# Reading a nanobody interface with RelE, one substitution at a time

The target is the bacterial addiction module toxin RelE.

Target sequence: MGRIQVVMYREEDGSVPFLDWFDDLPEKAQDKCRVRLERLAALGHELRRPEADYLRDNIYELRVRLRNANYRMLYFFHGRAMAVLSHGVVKEHRVPPNEIDRAADRKRQFDRDPTRHTFAED

Starting nanobody sequence, numbered sequentially like the target: EVQLVESGGGVVQPGGSLRLSCVASRIVSRRGSRAWYRQTPGNQRDWLATIQYRGRTEYADSVKGRFTVSRDNAKNTVYLQMNSLRPEDTALYYCRDTKDDYWGQGTLVTVSS

In silico complex, binder last:
């Protein structure tokens, strides 16, 4: 299996956009997101539809549905061993293009200085 | 309605302490991270400290060991305890909500004899 480390993008000011989004979710949605994140960690690059999909510019989405809400956790890979969570959105139709652009910019910044932009829970 | 209001600034001697507060209005998410910045005239705002909703903190090297950020989630309030103040800590101090990028108007801290 292609087990991979899952980390979160950290802004230079110490904030973590994924956590700012995640902490605001209902508890049941948080629980479903955690299950999907464990699947990403277990399968890495092998995770496919319907749980994950490619968007563009090397940005991927993890998919979670709860009742009437569609949650997407945007992420990108760094090498073979790491997936980096950019942030989450709640979508109605599609992930807005500007949210994909935001994640792509974070990937560029992460690739330039991974240590500065890594947040991982101990 | 005003989103964030800092208070607690004032004049203090070197080596002294101040505690800043930042109260967020109800339109500001209670669960976003909060950060403190400071600014001197002619310079960009400098990041000082961030506290996540669940209490995890990070500090800029320039203030580690002297400044402590904390929050009271029930009051939607964040604090900055500043100890061992130096003249170079003189600045306008800002509170920020990182989730939705709200800023307060700032509170002035002057460290002088």
């Amino acid at each position: 299996m292609g087990r991979i480390q899952v980390v979160m993008y950290r802004e230079e000011d110490g904030s973590v956009p994924f956590l700012d989004w995640f902490d605001d979710l209902p508890e049941k949605a948080q629980d479903k997101c955690r299950v999907r994140l464990e699947r990403l960690a277990a399968l890495g690059h092998e995770l496919r539809r319907p749980e994950a999909d490619y968007l563009r510019d090397n940005i991927y989405e993890l998919r979670v549905r709860l009742r009437n809400a569609n949650y997407r956790m945007l992420y990108f890979f760094h090498g073979r061993a790491m997936a980096v969570l950019s942030h989450g959105v709640v979508k109605e139709h599609r992930v807005p293009p500007n949210e994909i652009d935001r994640a792509a910019d974070r990937k560029r910044q992460f690739d330039r200085d991974p240590t500065r932009h890594t947040f991982a829970e101990d | 309605e005003v989103q964030l209001v800092e208070s607690g600034g004032g004049v203090v001697q070197p080596g002294g302490s101040l505690r800043l507060s930042c109260v967020a209005s109800r339109i500001v998410s209670r669960r976003g991270s909060r950060a403190w910045y400071r600014q001197t005239p002619g310079n960009q705002r400098d990041w000082l400290a961030t506290i996540q909703y669940r209490g995890r903190t990070e500090y800029a090297d320039s203030v580690k060991g002297r400044f402590t950020v904390s929050r009271d989630n029930a009051k939607n309030t964040v604090y900055l305890q500043m100890n061992s103040l130096r003249p170079e800590d003189t600045a306008l101090y800002y509170c920020r909500d990182t989730k939705d990028d709200y800023w307060g108007q700032g509170t002035l801290v002057t460290v002088s004899s």

Every structure and outcome here comes from computational prediction, with nothing measured in an assay.

## Q52T

Q52, in the binder's CDR2, lightly brushes target G14, V16, L19 and F119. Does Q52T tend to improve or spoil binding?

It is predicted to spoil it, so the starting design remains the running best. T52 makes no lasting contact, probably because threonine is too short to reach this mostly nonpolar patch.

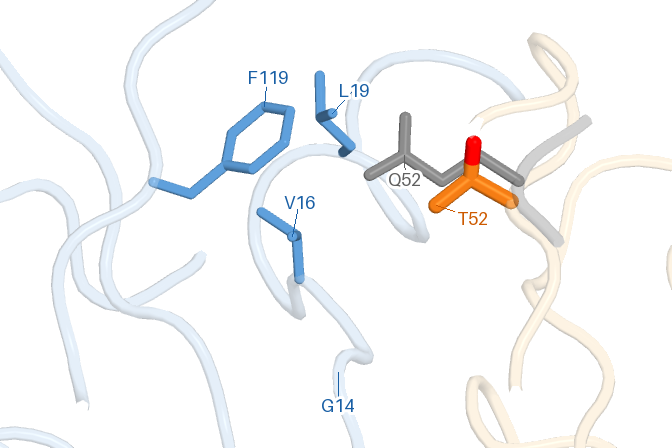
Q52T beside target G14, V16, L19 and F119, with the old side chain gray, the new one orange and target residues blue. These views use one predicted model apiece and draw its polar contacts as dashes; the text counts only contacts that most of the models share.

## D100H

The binder's D100, in CDR3, has no regular contact with the target. Would D100H count as an affinity-maturing change?

No, it erodes predicted affinity. H100 finds no partner either, but neighboring binder K99 stops resting against target D24. The aspartate may help position that lysine.

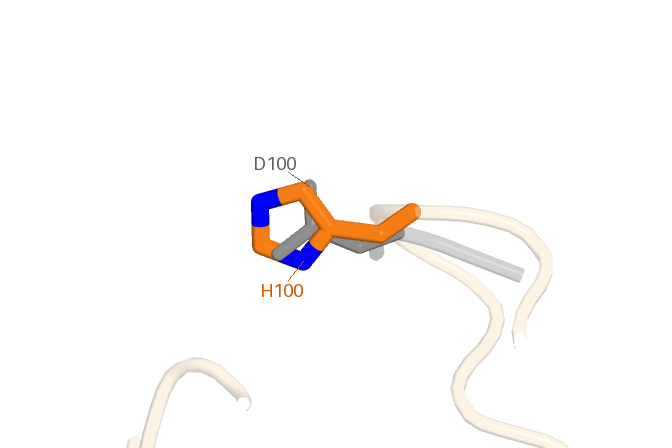
D100H, with no target residue near enough to be drawn.

## E58L

E58, in the binder's CDR2, forms a salt bridge with target R10. After E58L, how well does the nanobody bind?

Less well than before, by prediction. L58 only grazes target G14, which apparently cannot make up for the lost charge pair.

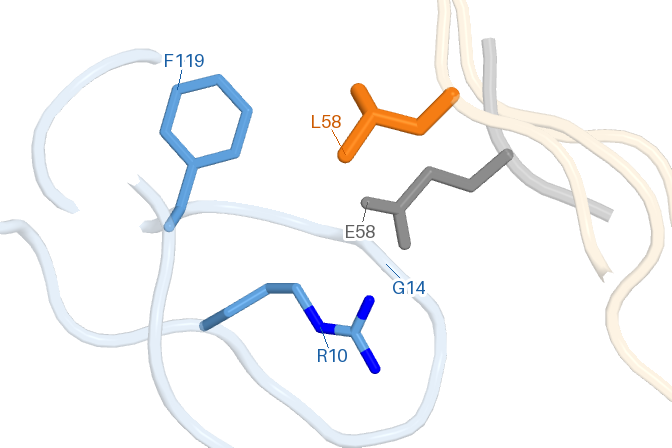
E58L with target R10, G14 and F119.

## S33V

The binder's S33, in CDR1, hydrogen-bonds to target D20 through both backbone and side chain. Does binding survive S33V intact?

No, predicted binding weakens sharply, and the mutant cannot be placed reliably on the target. Valine's lack of a hydroxyl for that aspartate is a likely cause.

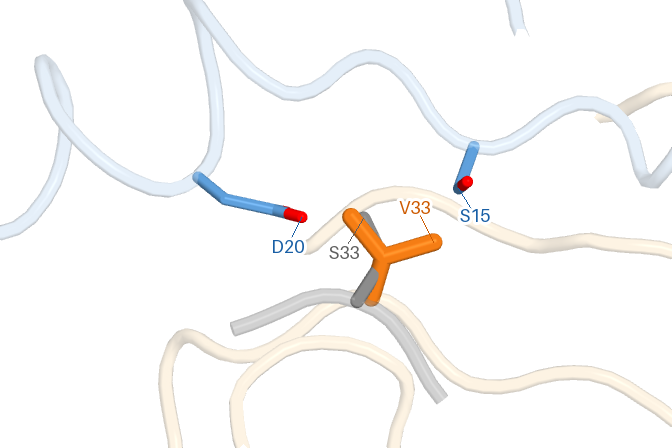
S33V with target S15 and D20.

## R31Y

R31, in the binder's CDR1, lies against target D23 and hydrogen-bonds to its backbone. Does the R31Y mutant bind less well than the running best?

No, it is predicted to bind better and becomes the running best. Y31 gives up the hydrogen bond but covers both target D23 and D24, while binder K99 gains a hydrogen bond to the backbone of target D20. A broad ring may fit this helical surface better than a flexible chain.

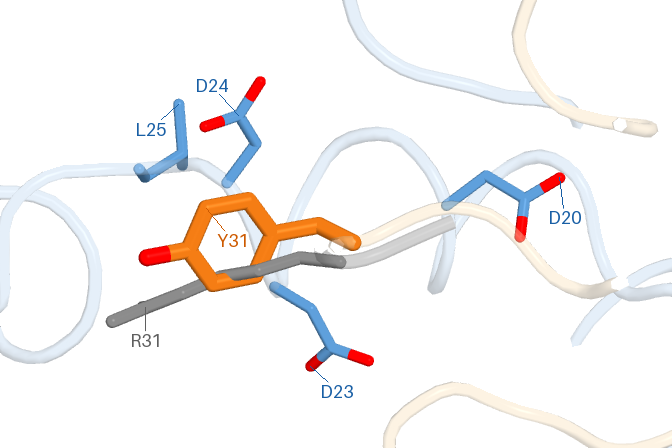
R31Y with target D20, D23, D24 and L25.

## G32E

The binder's G32, in CDR1, makes only glancing contact with target D20. Is G32E likely to improve binding or spoil it?

It spoils predicted binding badly, leaving no dependable model of the complex. Glutamate may be repelled by the aspartate, or the loop may need glycine's small size and flexibility.

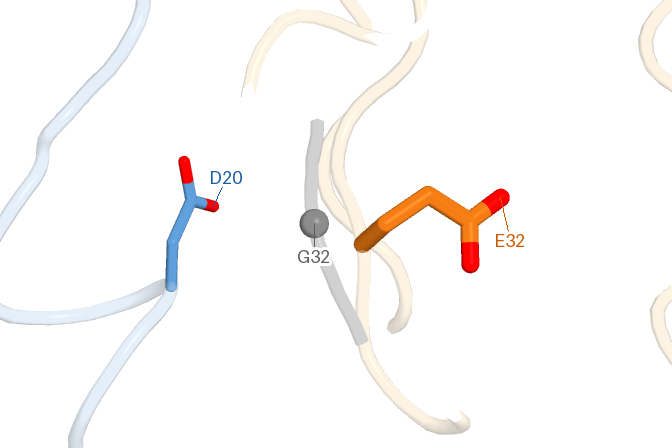
G32E with target D20.

## Y31K

The binder's Y31 now rests on target D23 and D24. Would Y31K mature affinity?

No, computed affinity falls, and tyrosine stays. K31 contacts target D23 and bonds to its backbone, as arginine did. Binder Y53 loses its packing against that residue, and binder K99 loses its bond to the backbone of target D20. Even beside acidic residues, this position seems to gain more from a ring than from a positive charge.

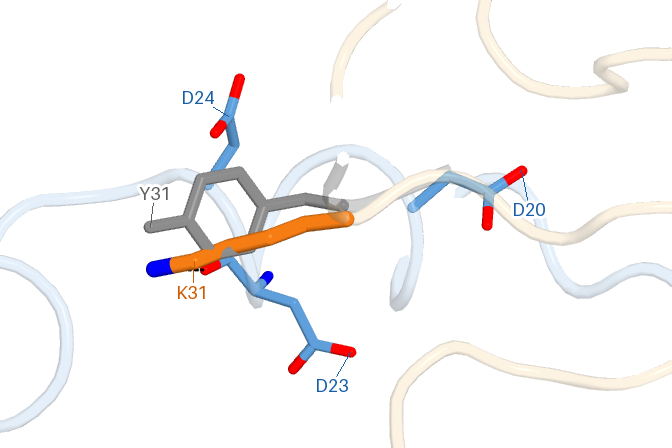
Y31K with target D20, D23 and D24.

## G32P

In the running best, binder G32 still just skims target D20. How well does the nanobody bind after G32P?

Far less well, according to the prediction. P32 skims the same residue. Binder R30 gains a backbone hydrogen bond to target D24 and binder T50 meets target G14, but binder Y31 and Y53 lose their packing against target D24 and D23, respectively. Together with G32E, this suggests that the loop's shape depends on glycine.

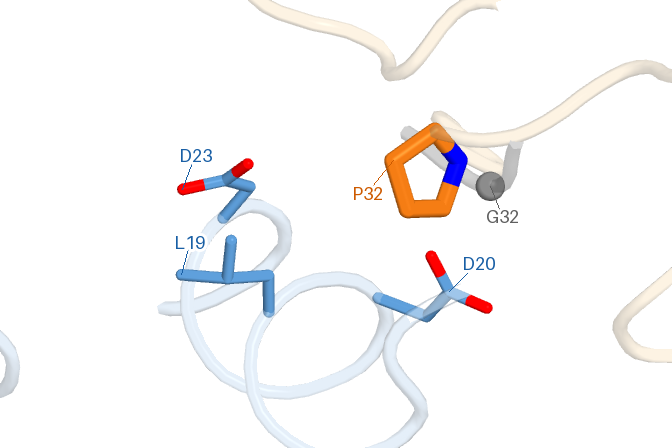
G32P with target L19, D20 and D23.

## K99V

K99, in the binder's CDR3, lies along target D20 and D24, hydrogen-bonding to the backbone of the first and forming a salt bridge with the second. Does binding come through K99V intact?

No, it is predicted to weaken greatly, and no trustworthy bound arrangement emerges. Valine presumably lacks both the reach and the charge for these aspartates.

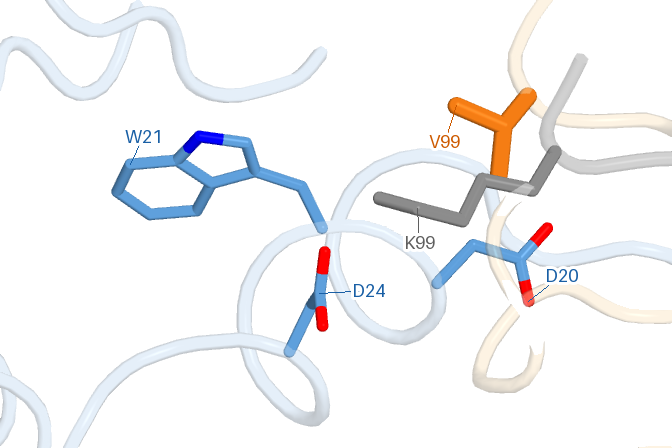
K99V with target D20, W21 and D24.

## S33V alongside Y31

With Y31 in place, binder S33 keeps its backbone and side-chain hydrogen bonds to target D20. Does the S33V mutant bind less well than this running best?

Yes, far less well in the prediction, again without a reliable placement. The nearby tyrosine apparently cannot compensate for the missing hydroxyl.

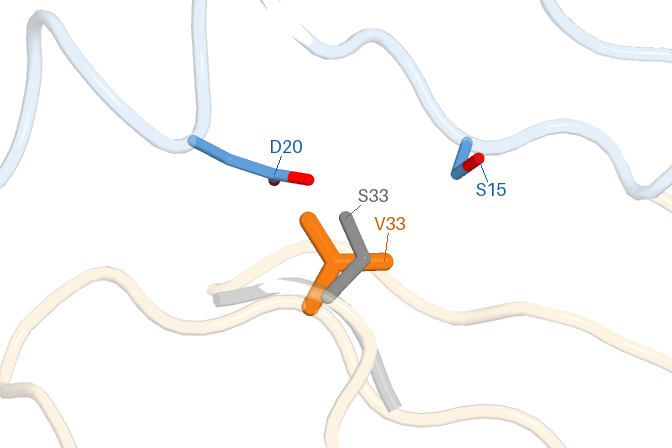
S33V with target S15 and D20.

## R56Y

The binder's R56, in CDR2, leans on target F119. Does R56Y tend to help or harm binding?

It helps predicted binding and is carried forward. Y56 contacts both target F119 and E121. Binder S33, R54 and E58 gain packing against target S15, L19 and G14, respectively, and binder R54 no longer sits near the like charge of target R34. Aromatic contact with the phenylalanine may seat the whole interface more snugly.

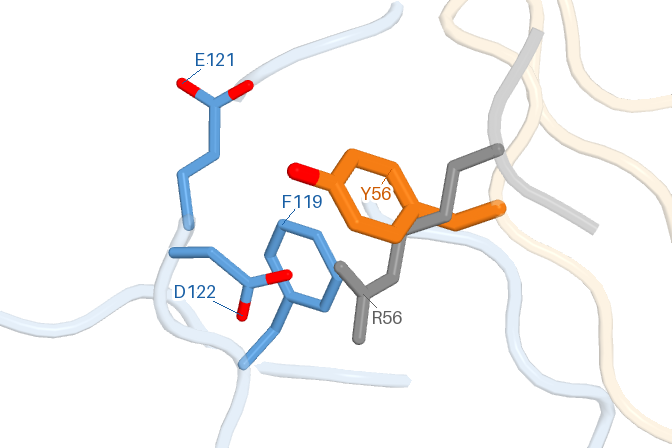
R56Y with target F119, E121 and D122.

## K99T

In this running best, binder K99 rests against target D20 and forms a salt bridge with target D24. Would K99T be considered affinity-maturing?

No, it erodes modelled affinity severely. T99 scarcely reaches target D20, and the salt bridge is gone. Since polar threonine fails as valine does, lysine's length and charge are probably what matter.

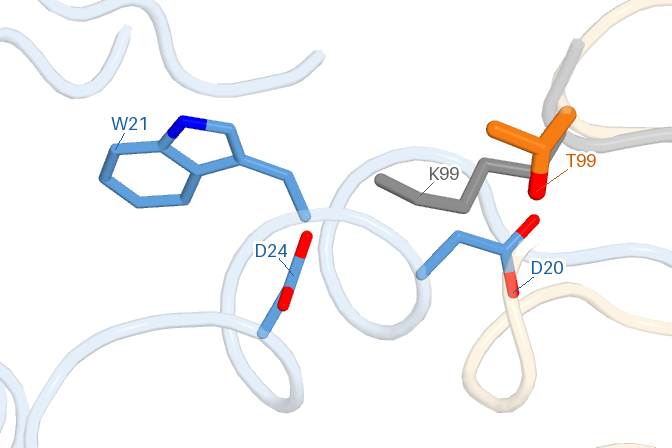
K99T with target D20, W21 and D24.

## Q52L

The binder's Q52 now sits against target V16 and F119. After Q52L, how well does the nanobody bind?

Better than before, the prediction says, and this mutant becomes the running best. L52 touches the same residues, so the contacts alone do not explain the gain. Leucine plausibly suits these nonpolar partners better than an amide does, while keeping reach that threonine lacks.

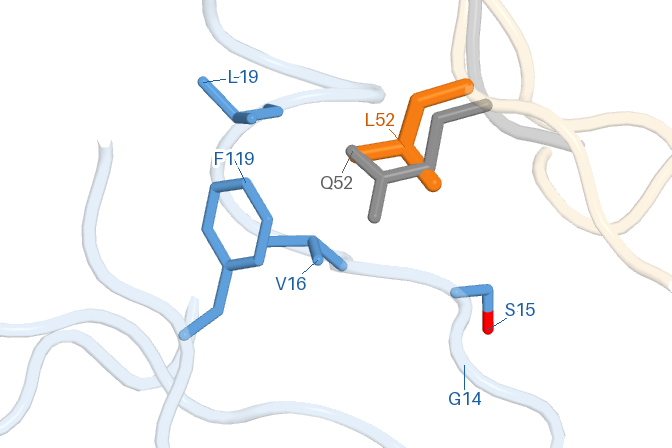
Q52L with target G14, S15, V16, L19 and F119.

## S33T

The binder's S33 nestles against target S15 and still makes its hydrogen bonds to target D20. Does binding survive S33T intact?

Yes, predicted binding is about the same, and the running best keeps serine. T33 preserves these contacts, while binder T50 gains contact with target G14 and binder K99 a backbone hydrogen bond to target D20. Threonine is shaped like valine but carries a hydroxyl, which points to that group as the requirement.

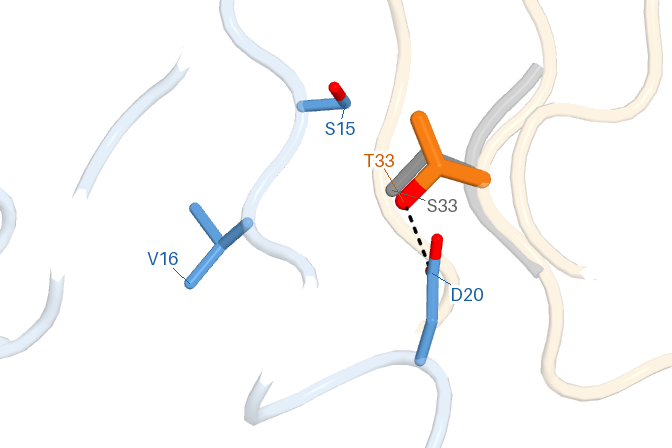
S33T with target S15, V16 and D20.

## S33I

Isoleucine next replaces binder S33, the partner of target S15 and D20. Does the S33I mutant bind less well than the running best?

Yes, its computed binding is much weaker. I33 presses against target S15, V16 and D20 and keeps the backbone hydrogen bond, but the side-chain bond disappears and the nanobody shifts. Binder L52 loses its packing with target V16, while binder R54 loses its packing with target L19 and E121 and approaches the positive target R34. Extra bulk seems to compound the loss of the hydroxyl.

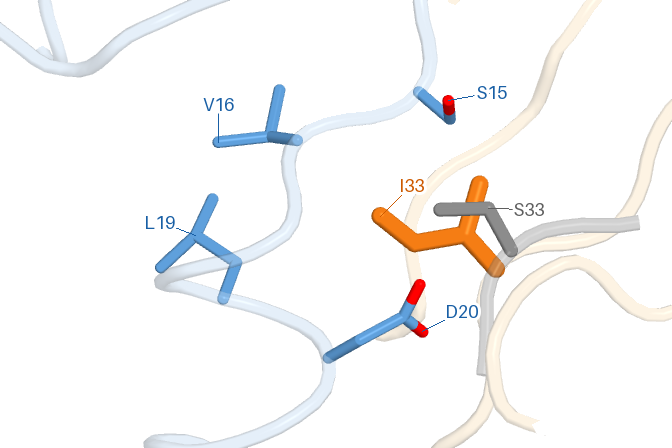
S33I with target S15, V16, L19 and D20.

## R96Y

R96, in the binder's CDR3, forms a salt bridge with target D13. Would you expect R96Y to improve or spoil binding?

It is predicted to spoil it severely, with no convincing complex to inspect. Although tyrosine serves well in place of binder R31 and R56, neither of those arginines made a salt bridge. Here the charge is probably needed.

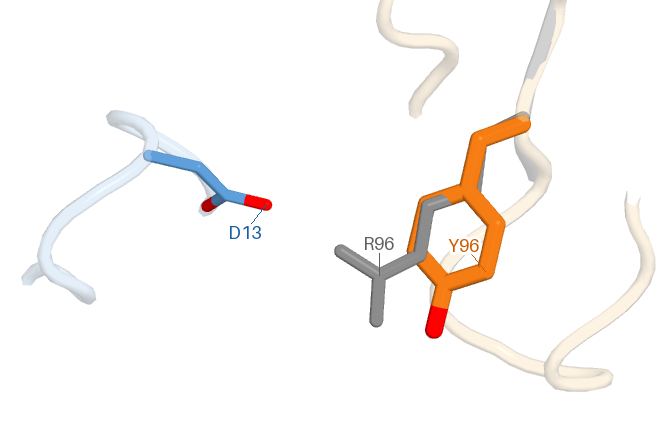
R96Y, laid onto the earlier design's pose, with target D13.

## S33K

The binder's S33 remains against target S15 and hydrogen-bonded to the acidic target D20. Would S33K be an affinity-maturing substitution?

No, predicted affinity drops steeply, and the mutant's position on the target is uncertain. Lysine offers a complementary charge but is probably too long for a site that suits a small hydroxyl side chain.

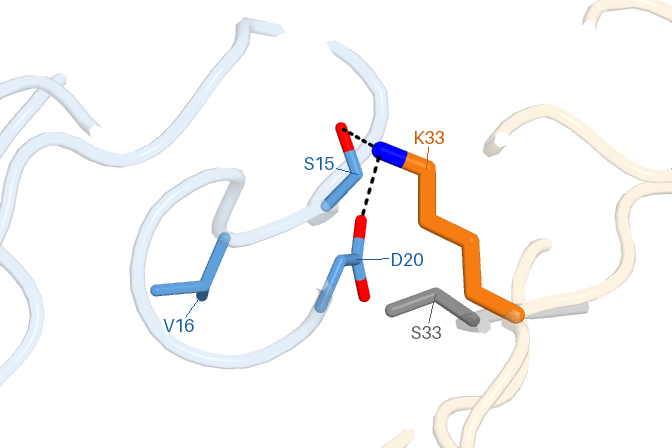
S33K with target S15, V16 and D20.

## Y53Q

The binder's Y53, in CDR2, lies against target D23. How well does the nanobody bind after Y53Q?

It is expected to bind far less well, and no reliable binding mode is found. The ring may supply a broad, rigid surface that glutamine cannot, though there are no new contacts to confirm this.

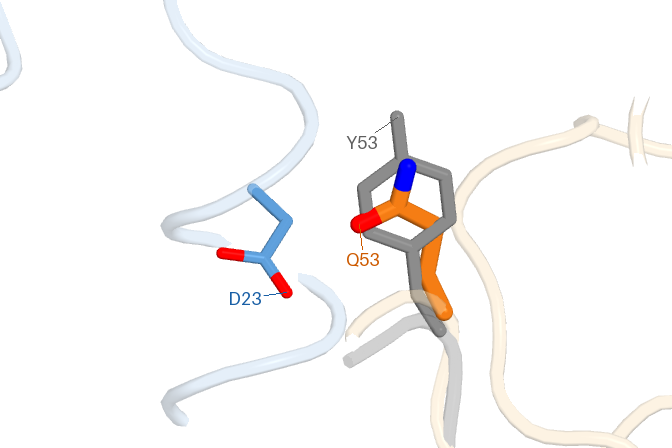
Y53Q with target D23.

## R31Y, Q52L and R56Y together

The overall best design carries R31Y, Q52L and R56Y. It is predicted to bind far better than the starting nanobody, and its interface is modelled with confidence.

Final sequence: EVQLVESGGGVVQPGGSLRLSCVASRIVSRYGSRAWYRQTPGNQRDWLATILYRGYTEYADSVKGRFTVSRDNAKNTVYLQMNSLRPEDTALYYCRDTKDDYWGQGTLVTVSS

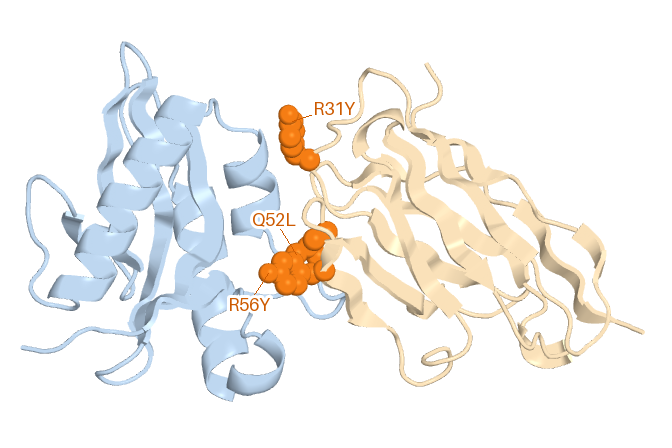
The whole final complex, with the target pale blue, the binder pale orange and the side chains changed by R31Y, Q52L and R56Y as orange spheres.

The predictions favor a binder that meets this largely acidic site with well-placed charges. Binder R96 pairs with target D13, binder K99 with target D24, and binder E58 with the basic target R10. Binder position 33 needs a small hydroxyl side chain, serine or threonine, for target D20. Binder Y37, W47 and T50 also hydrogen-bond to target D13, binder T98 bonds to target D20, and binder R54 forms salt bridges with target D23 and E121, though no mutant tests these positions.

Around those polar contacts, the predictions favor tyrosines at binder positions 31 and 53 against the target helix bearing D23 and D24, leucine at binder position 52 against target V16 and F119, and tyrosine at binder position 56 against target F119 and E121. They disfavor trading the tested salt bridges for neutral side chains, replacing binder G32, or putting a nonpolar or long side chain at binder position 33. They also counsel care with binder D100, which seems to support the interface without steadily touching the target.